# Designing a minibinder for a NadR/Ttd14 AAA domain protein

The target is a NadR/Ttd14 AAA domain-containing protein from Gammaproteobacteria.

Target sequence: MVKPVFLGVTGTHSTGKSTFCEALKVSLECKGICVATIPSFGKLAVQQGIPLLTQHTYDSTMWFIDRTLEAQRTAADSAEVILVDRPIIDAVAYWNAAVEHRGKPAPMHQVDAVKSLITSQLPGYTTIVATRLDSSIALGPGRDTNLPFRASVDSHLHQILSDFGIQHQMLVPDVRDALLDSLHTQILRKLEHL

Starting minibinder: PSDEELLKEGTRVLKEVYEYYDEDLKKEEDDDFWEWFYEYLEAIRVAARERLGVSDEEFLKIIQTSDKEQLLDFLLEIARAG

Structure prediction before any mutation:
């Protein structure tokens, strides 16, 4: 069985990840490629009472990780390209930001467990695209009064990318269309070699 | 935060929904909407209880079973009740 191409889009909330994933999906599907999109799970988390944002816990983190990995395994059975809107490192970044916000360090065994999951799972991605917070861009309805937390998540996410040596390409508004075109081409080439 | 602080915050947030963001919230991507809703969830819960008499159990069920548009209709109902 040919392994699918995994592409992850990582970044703090409201940085255009879902829109980018959808644009890439449409582009690839126009070429007849079978694409699956793994969602960020935010709706499901709220509906199931999972603590989020500043209340993000270790259990929240594992809940997101388990859902993401299960969805990735399921999609791998039927799709040629899997677009992951928030790989597991996003949940870890929210957890790190929440731990910092609350001012109590997490138990070492929890930190070690999460680190082990990153190390074992992230090499399976063909490509990682990272977004970056631009605090000058207004958020959606109502101003986000928790901009410091959103910025903390952005900082922790990029620290994870650095600490674990995760190769990635940057998605910024100036290069969005060029990056989309480049990734489309890279994915087609990878599928031809499979 | 106290229930009184939460009610004040919920009143402010719901006024913004009523006055400024109904159409913008409908257009917003689902992930951004749900994170916004979560940010104000406790404030909205207290406002729902105080203005409509919605119990915590009823509130949870509404969240668990509603799509985005149903939730927006509920938020407008709370806003109108104030």
């Amino acid at each position: 069985m040919v392994k699918p191409v995994f592409l992850g889009v990582t970044g703090t909330h409201s940085t255009g990840k879902s829109t980018f994933c959808e644009a890439l999906k449409v582009s690839l599907e126009c070429k007849g490629i079978c694409v699956a999109t793994i969602p960020s799970f935010g709706k499901l988390a709220v509906q199931q009472g999972i603590p989020l944002l500043t209340q993000h816990t270790y259990d929240s983190t594992m809940w997101f990780i388990d859902r993401t990995l299960e969805a990735q395994r399921t999609a791998a059975d039927s799709a040629e390209v899997i677009l992951v809107d928030r790989p597991i490192i996003d949940a870890v970044a929210y957890w790190n930001a929440a731990v910092e916000h609350r001012g109590k360090p997490a138990p070492m065994h929890q930190v070690d467990a999460v680190k082990s999951l990153i190390t074992s799972q992230l090499p399976g991605y063909t490509t990682i695209v990272a977004t970056r917070l631009d605090s000058s861009i207004a958020l959606g309805p109502g101003r986000d009064t928790n901009l410091p937390f959103r910025a903390s998540v952005d900082s922790h996410l990029h620290q994870i990318l650095s600490d674990f040596g995760i190769q990635h390409q940057m998605l910024v508004p100036d290069v969005r269309d060029a990056l989309l075109d480049s990734l489309h081409t890279q994915i087609l080439r990878k599928l031809e070699h499979l | 935060p106290s229930d009184e602080e939460l009610l004040k915050e919920g009143t402010r947030v719901l006024k913004e929904v009523y006055e400024y963001y109904d159409e913008d919230l409908k257009k917003e991507e689902d992930d951004d909407f749900w994170e916004w809703f979560y940010e104000y969830l406790e404030a909205i819960r207290v406002a729902a209880r105080e203005r409509l008499g919605v119990s915590d159990e009823e509130f949870l069920k509404i969240i668990q079973t509603s799509d985005k548009e149903q939730l927006l209709d509920f938020l407008l109902e709370i806003a109108r009740a104030g």

All structures and binding effects here are computed rather than measured, so they may be mistaken.

## Helix 2 and the approach from helix 1

What does Asp32Leu do to the starting design, our first baseline? The variant scores far below it. Asp32, in binder helix 2, rests against the target's Ser14, and with leucine no reliable binding pose emerges. A greasy side chain probably suits this polar spot poorly.

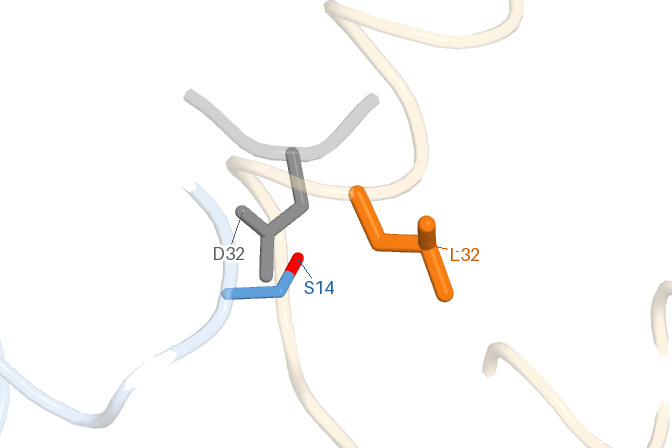
Asp32Leu beside target Ser14, with the old side chain in gray, the new one in orange and the target in blue. Here and below, any dashes link polar atoms that lie close in one sampled model; the discussion ignores those that don't recur across predictions.

How about Asp32Lys? It is predicted to bind far more weakly than the baseline. The complex again becomes uncertain, suggesting that polarity alone is not enough beside target Ser14: aspartate's short reach or negative charge may matter.

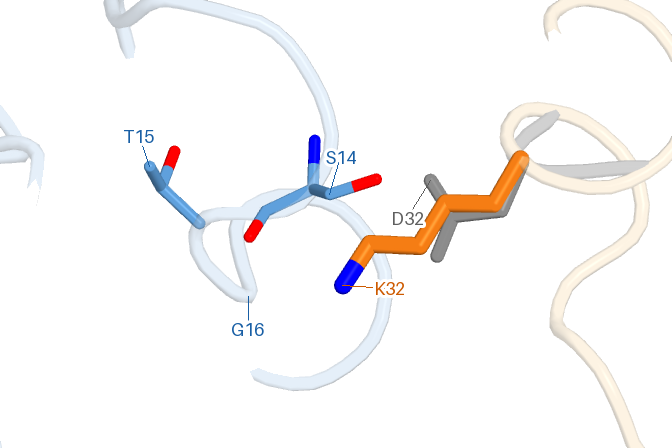
Asp32Lys laid onto the baseline pose, with target Ser14, Thr15 and Gly16.

What happens with Glu28Pro, in the binder loop before helix 2? It underperforms badly in silico. Glu28 has no lasting target contact, yet the variant cannot be placed with confidence. Proline restricts the backbone and may distort the loop.

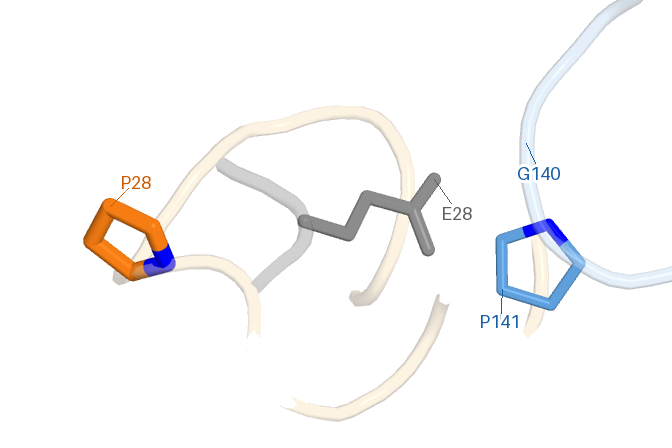
Glu28Pro laid onto the baseline pose, with target Gly140 and Pro141.

How does Leu25Gln fare in binder helix 1? The swap is predicted to weaken binding greatly. Leu25 has no steady partner on the target, so lost contacts cannot explain why the pose becomes unreliable. Its hydrophobic bulk may support the binder's own fold.

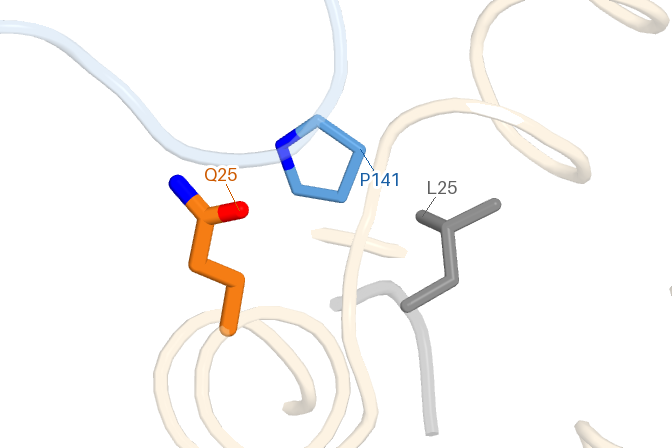
Leu25Gln laid onto the baseline pose, with target Pro141.

## Along helices 1 and 2

What is the effect of Tyr38Gln? The variant scores far below the baseline. The binder's Tyr38 nestles against target Val46, Pro51, Leu52 and Leu53, and hydrogen-bonds to Gln55 and the Leu52 backbone. Glutamine yields no convincing complex, probably because it cannot reproduce a broad ring tipped with a hydroxyl.

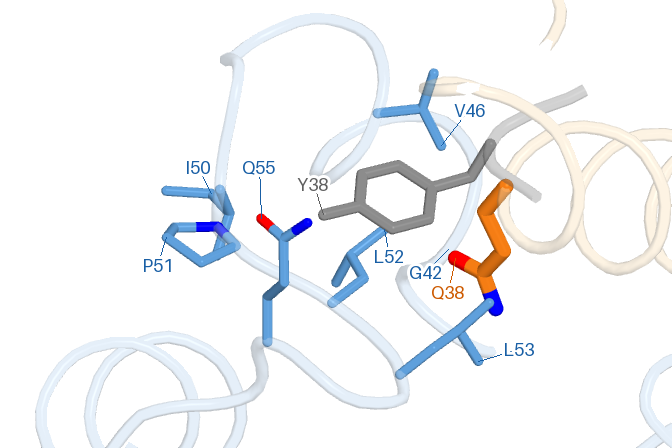
Tyr38Gln among target Val46, Pro51, Leu52, Leu53 and Gln55.

And Glu39Gln, next door? It scores about level with the baseline and is not kept. Glu39 leans on target Leu53, whereas glutamine only grazes it, and binder Glu29 stops packing against target Thr19. The negative charge at position 39 appears dispensable.

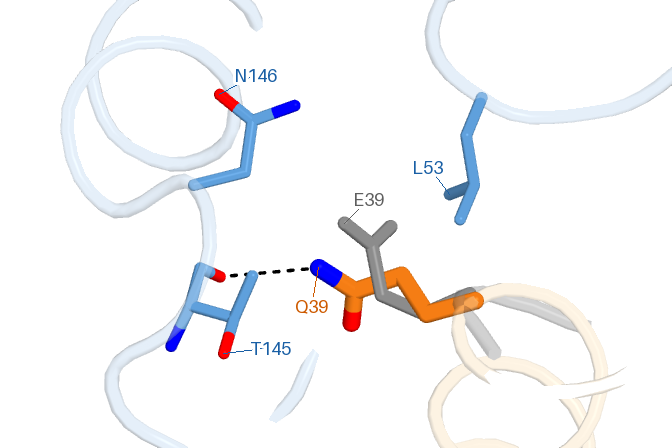
Glu39Gln with target Leu53, Thr145 and Asn146.

What does Tyr21Asp do in helix 1? It is predicted to weaken binding sharply. Tyr21 lies against target Pro141, while the aspartate variant has no dependable pose. Aromatic rings pair well with proline, and a small charged group is likely a poor substitute.

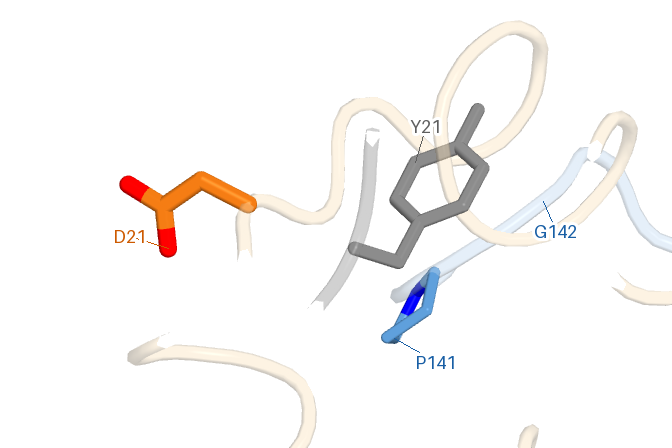
Tyr21Asp laid onto the baseline pose, with target Pro141 and Gly142.

Does reversing a charge with Glu39Lys matter? The variant underperforms by a wide margin in silico. Glutamate's contact with target Leu53 gives way to an uncertain complex. Since neutral glutamine is tolerated, the positive charge may be responsible, though the contacts do not show why.

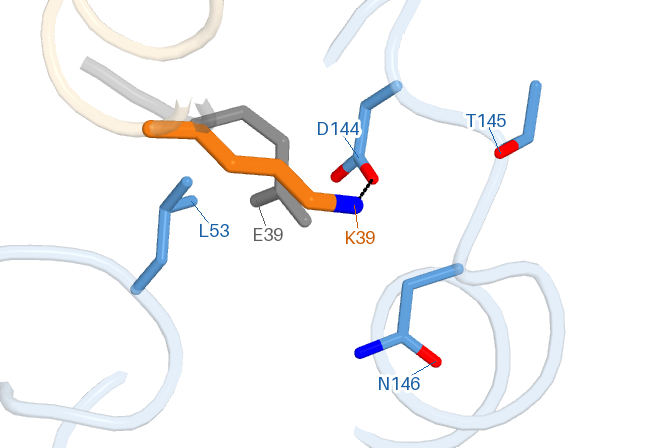
Glu39Lys with target Leu53, Asp144, Thr145 and Asn146.

## The loop between helices 1 and 2

Where does Glu28Met land? It scores far above the starting design and becomes the baseline. Methionine brushes target Arg143, where glutamate had no steady contact, while binder Glu29 loses its packing against target Thr19. So light a touch hardly explains the large gain. Unlike proline, methionine may offer nonpolar surface without constraining the loop.

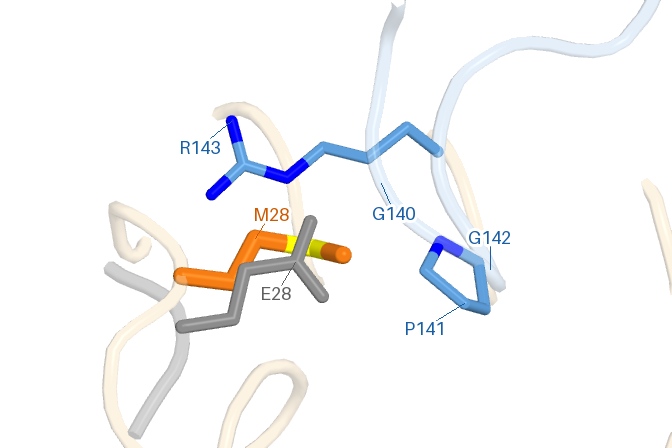
Glu28Met with target Gly140, Pro141, Gly142 and Arg143.

## The target-facing side of helix 2

With Met28 in place, what does Trp34Glu do? This variant is predicted to bind much more weakly. The binder's Trp34 covers target Lys43 and Val46, and glutamate leaves the binding mode unresolved. Although an acid could pair with lysine, this patch seems to need broad nonpolar contact.

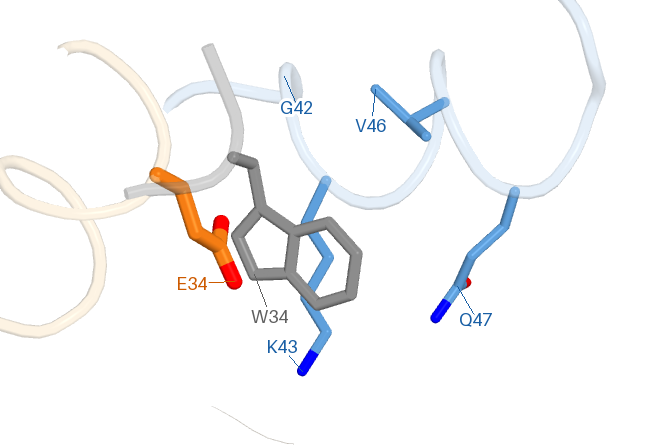
Trp34Glu with target Gly42, Lys43, Val46 and Gln47.

How does Glu35Leu compare? It outperforms the baseline in silico and is carried forward with Met28. Glu35 touches target His13 and Leu53 and forms a salt bridge with Arg86. Leucine keeps both packing partners and gives up the bridge. Shielding a charge from water is costly, and here the bridge may not repay that cost.

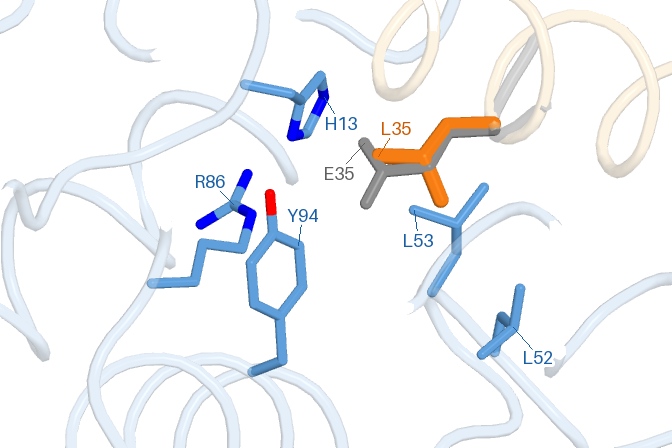
Glu35Leu with target His13, Leu53 and Arg86.

What does Glu39Gln do in this background? Predicted binding is essentially unchanged, so glutamate stays. Here Glu39 only skims target Leu53, Asp144, Thr145 and Asn146. Glutamine settles against Leu53 and hydrogen-bonds to Thr145, but that bond may merely replace one with water.

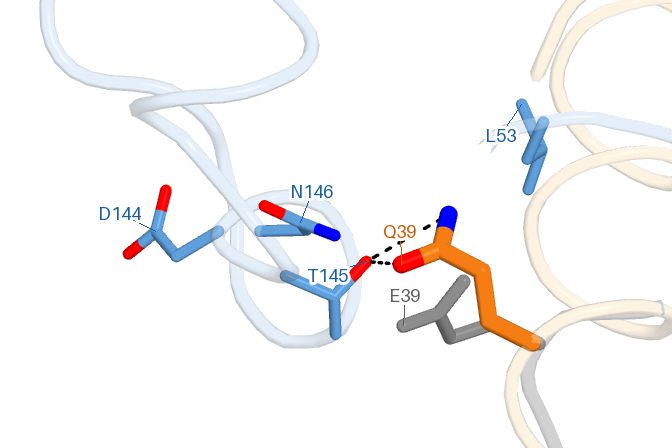
Glu39Gln with target Leu53, Asp144, Thr145 and Asn146.

## Across the three helices

What follows from Ile63Asn in binder helix 3? It scores below the baseline. Ile63 lies against target Gln47 and hydrogen-bonds to it through the backbone, while asparagine makes only glancing contact with Val46 and Gln47. Binder Trp34 also loses touch with Gln47. Elsewhere, binder Asp31 gains a salt bridge to target Lys17 and binder Asp32 a hydrogen bond to target Ser14, apparently too little to compensate.

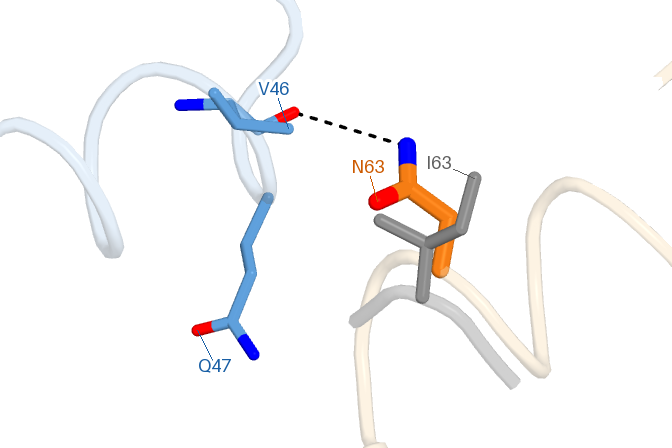
Ile63Asn with target Val46 and Gln47.

What about Leu25Tyr in helix 1? It is predicted to strengthen binding and joins the baseline. Where leucine made no lasting contact, tyrosine meets target Gly142 and hydrogen-bonds to its backbone. Binder Asp24 also gains a salt bridge with target Arg143. Tyrosine plausibly preserves the hydrophobic bulk that glutamine lacks while reaching further.

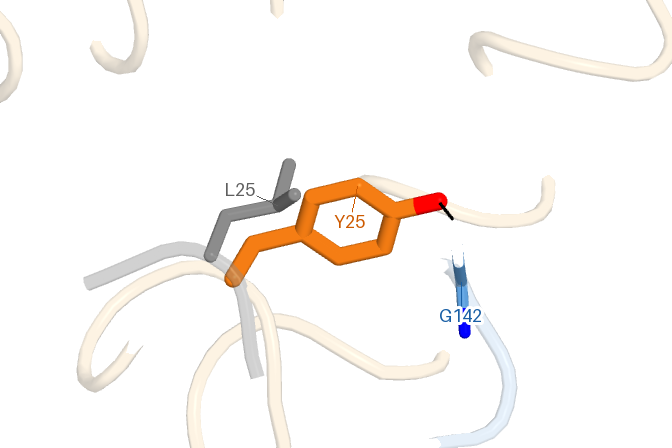
Leu25Tyr with target Gly142.

How does a large ring fare in Glu39Trp? The variant scores on a par with the baseline and is set aside. Tryptophan retains glutamate's contact with target Leu53 and adds Thr54, Thr145 and Asn146. These polar neighbours may offer a ring little reward.

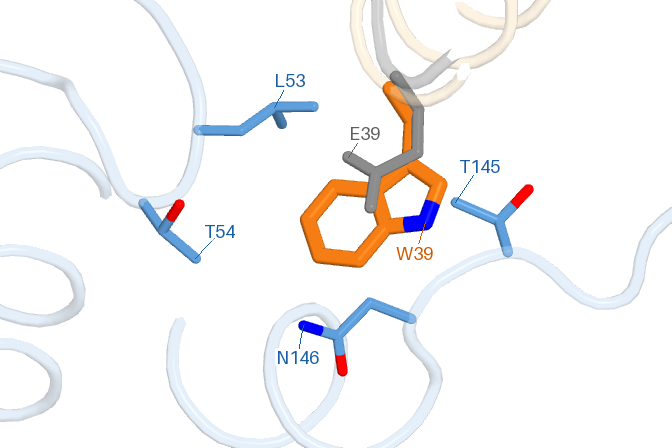
Glu39Trp with target Leu53, Thr54, Thr145 and Asn146.

## The whole interface

The best design combines Leu25Tyr, Glu28Met and Glu35Leu, and is predicted to bind far more tightly than the start, with a confidently modelled interface.

Its sequence: PSDEELLKEGTRVLKEVYEYYDEDYKKMEDDDFWLWFYEYLEAIRVAARERLGVSDEEFLKIIQTSDKEQLLDFLLEIARAG

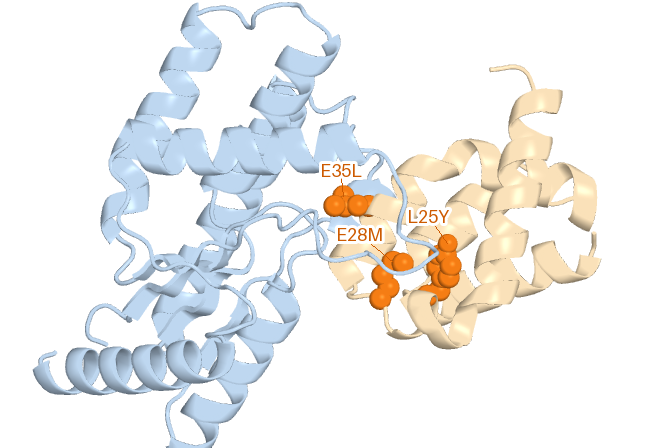
The final complex, with the target in pale blue, the binder in pale orange and the side chains from Leu25Tyr, Glu28Met and Glu35Leu as orange spheres.

The predictions favor a binder anchored by helix 2: aromatic Trp34 against target Lys43 and Val46, Tyr38 packing and hydrogen-bonding around target Leu52, nonpolar Leu35 against target His13 and Leu53, and short, acidic Asp32 beside target Ser14 and Arg143. They also favor Tyr25 and Met28 along the target's Gly142 and Arg143, and hydrophobic Ile63 by target Gln47. Binder Tyr21 looks worth keeping, although its neighbours Tyr20 and Asp24 are the ones meeting target Pro141 in the final model.

Binder position 39 accepts glutamate, glutamine or tryptophan about equally. The predictions argue against lysine there, leucine or lysine at 32, proline at 28, and trading the aromatic or hydrophobic side chains at 21, 25, 34, 38 and 63 for acids or amides.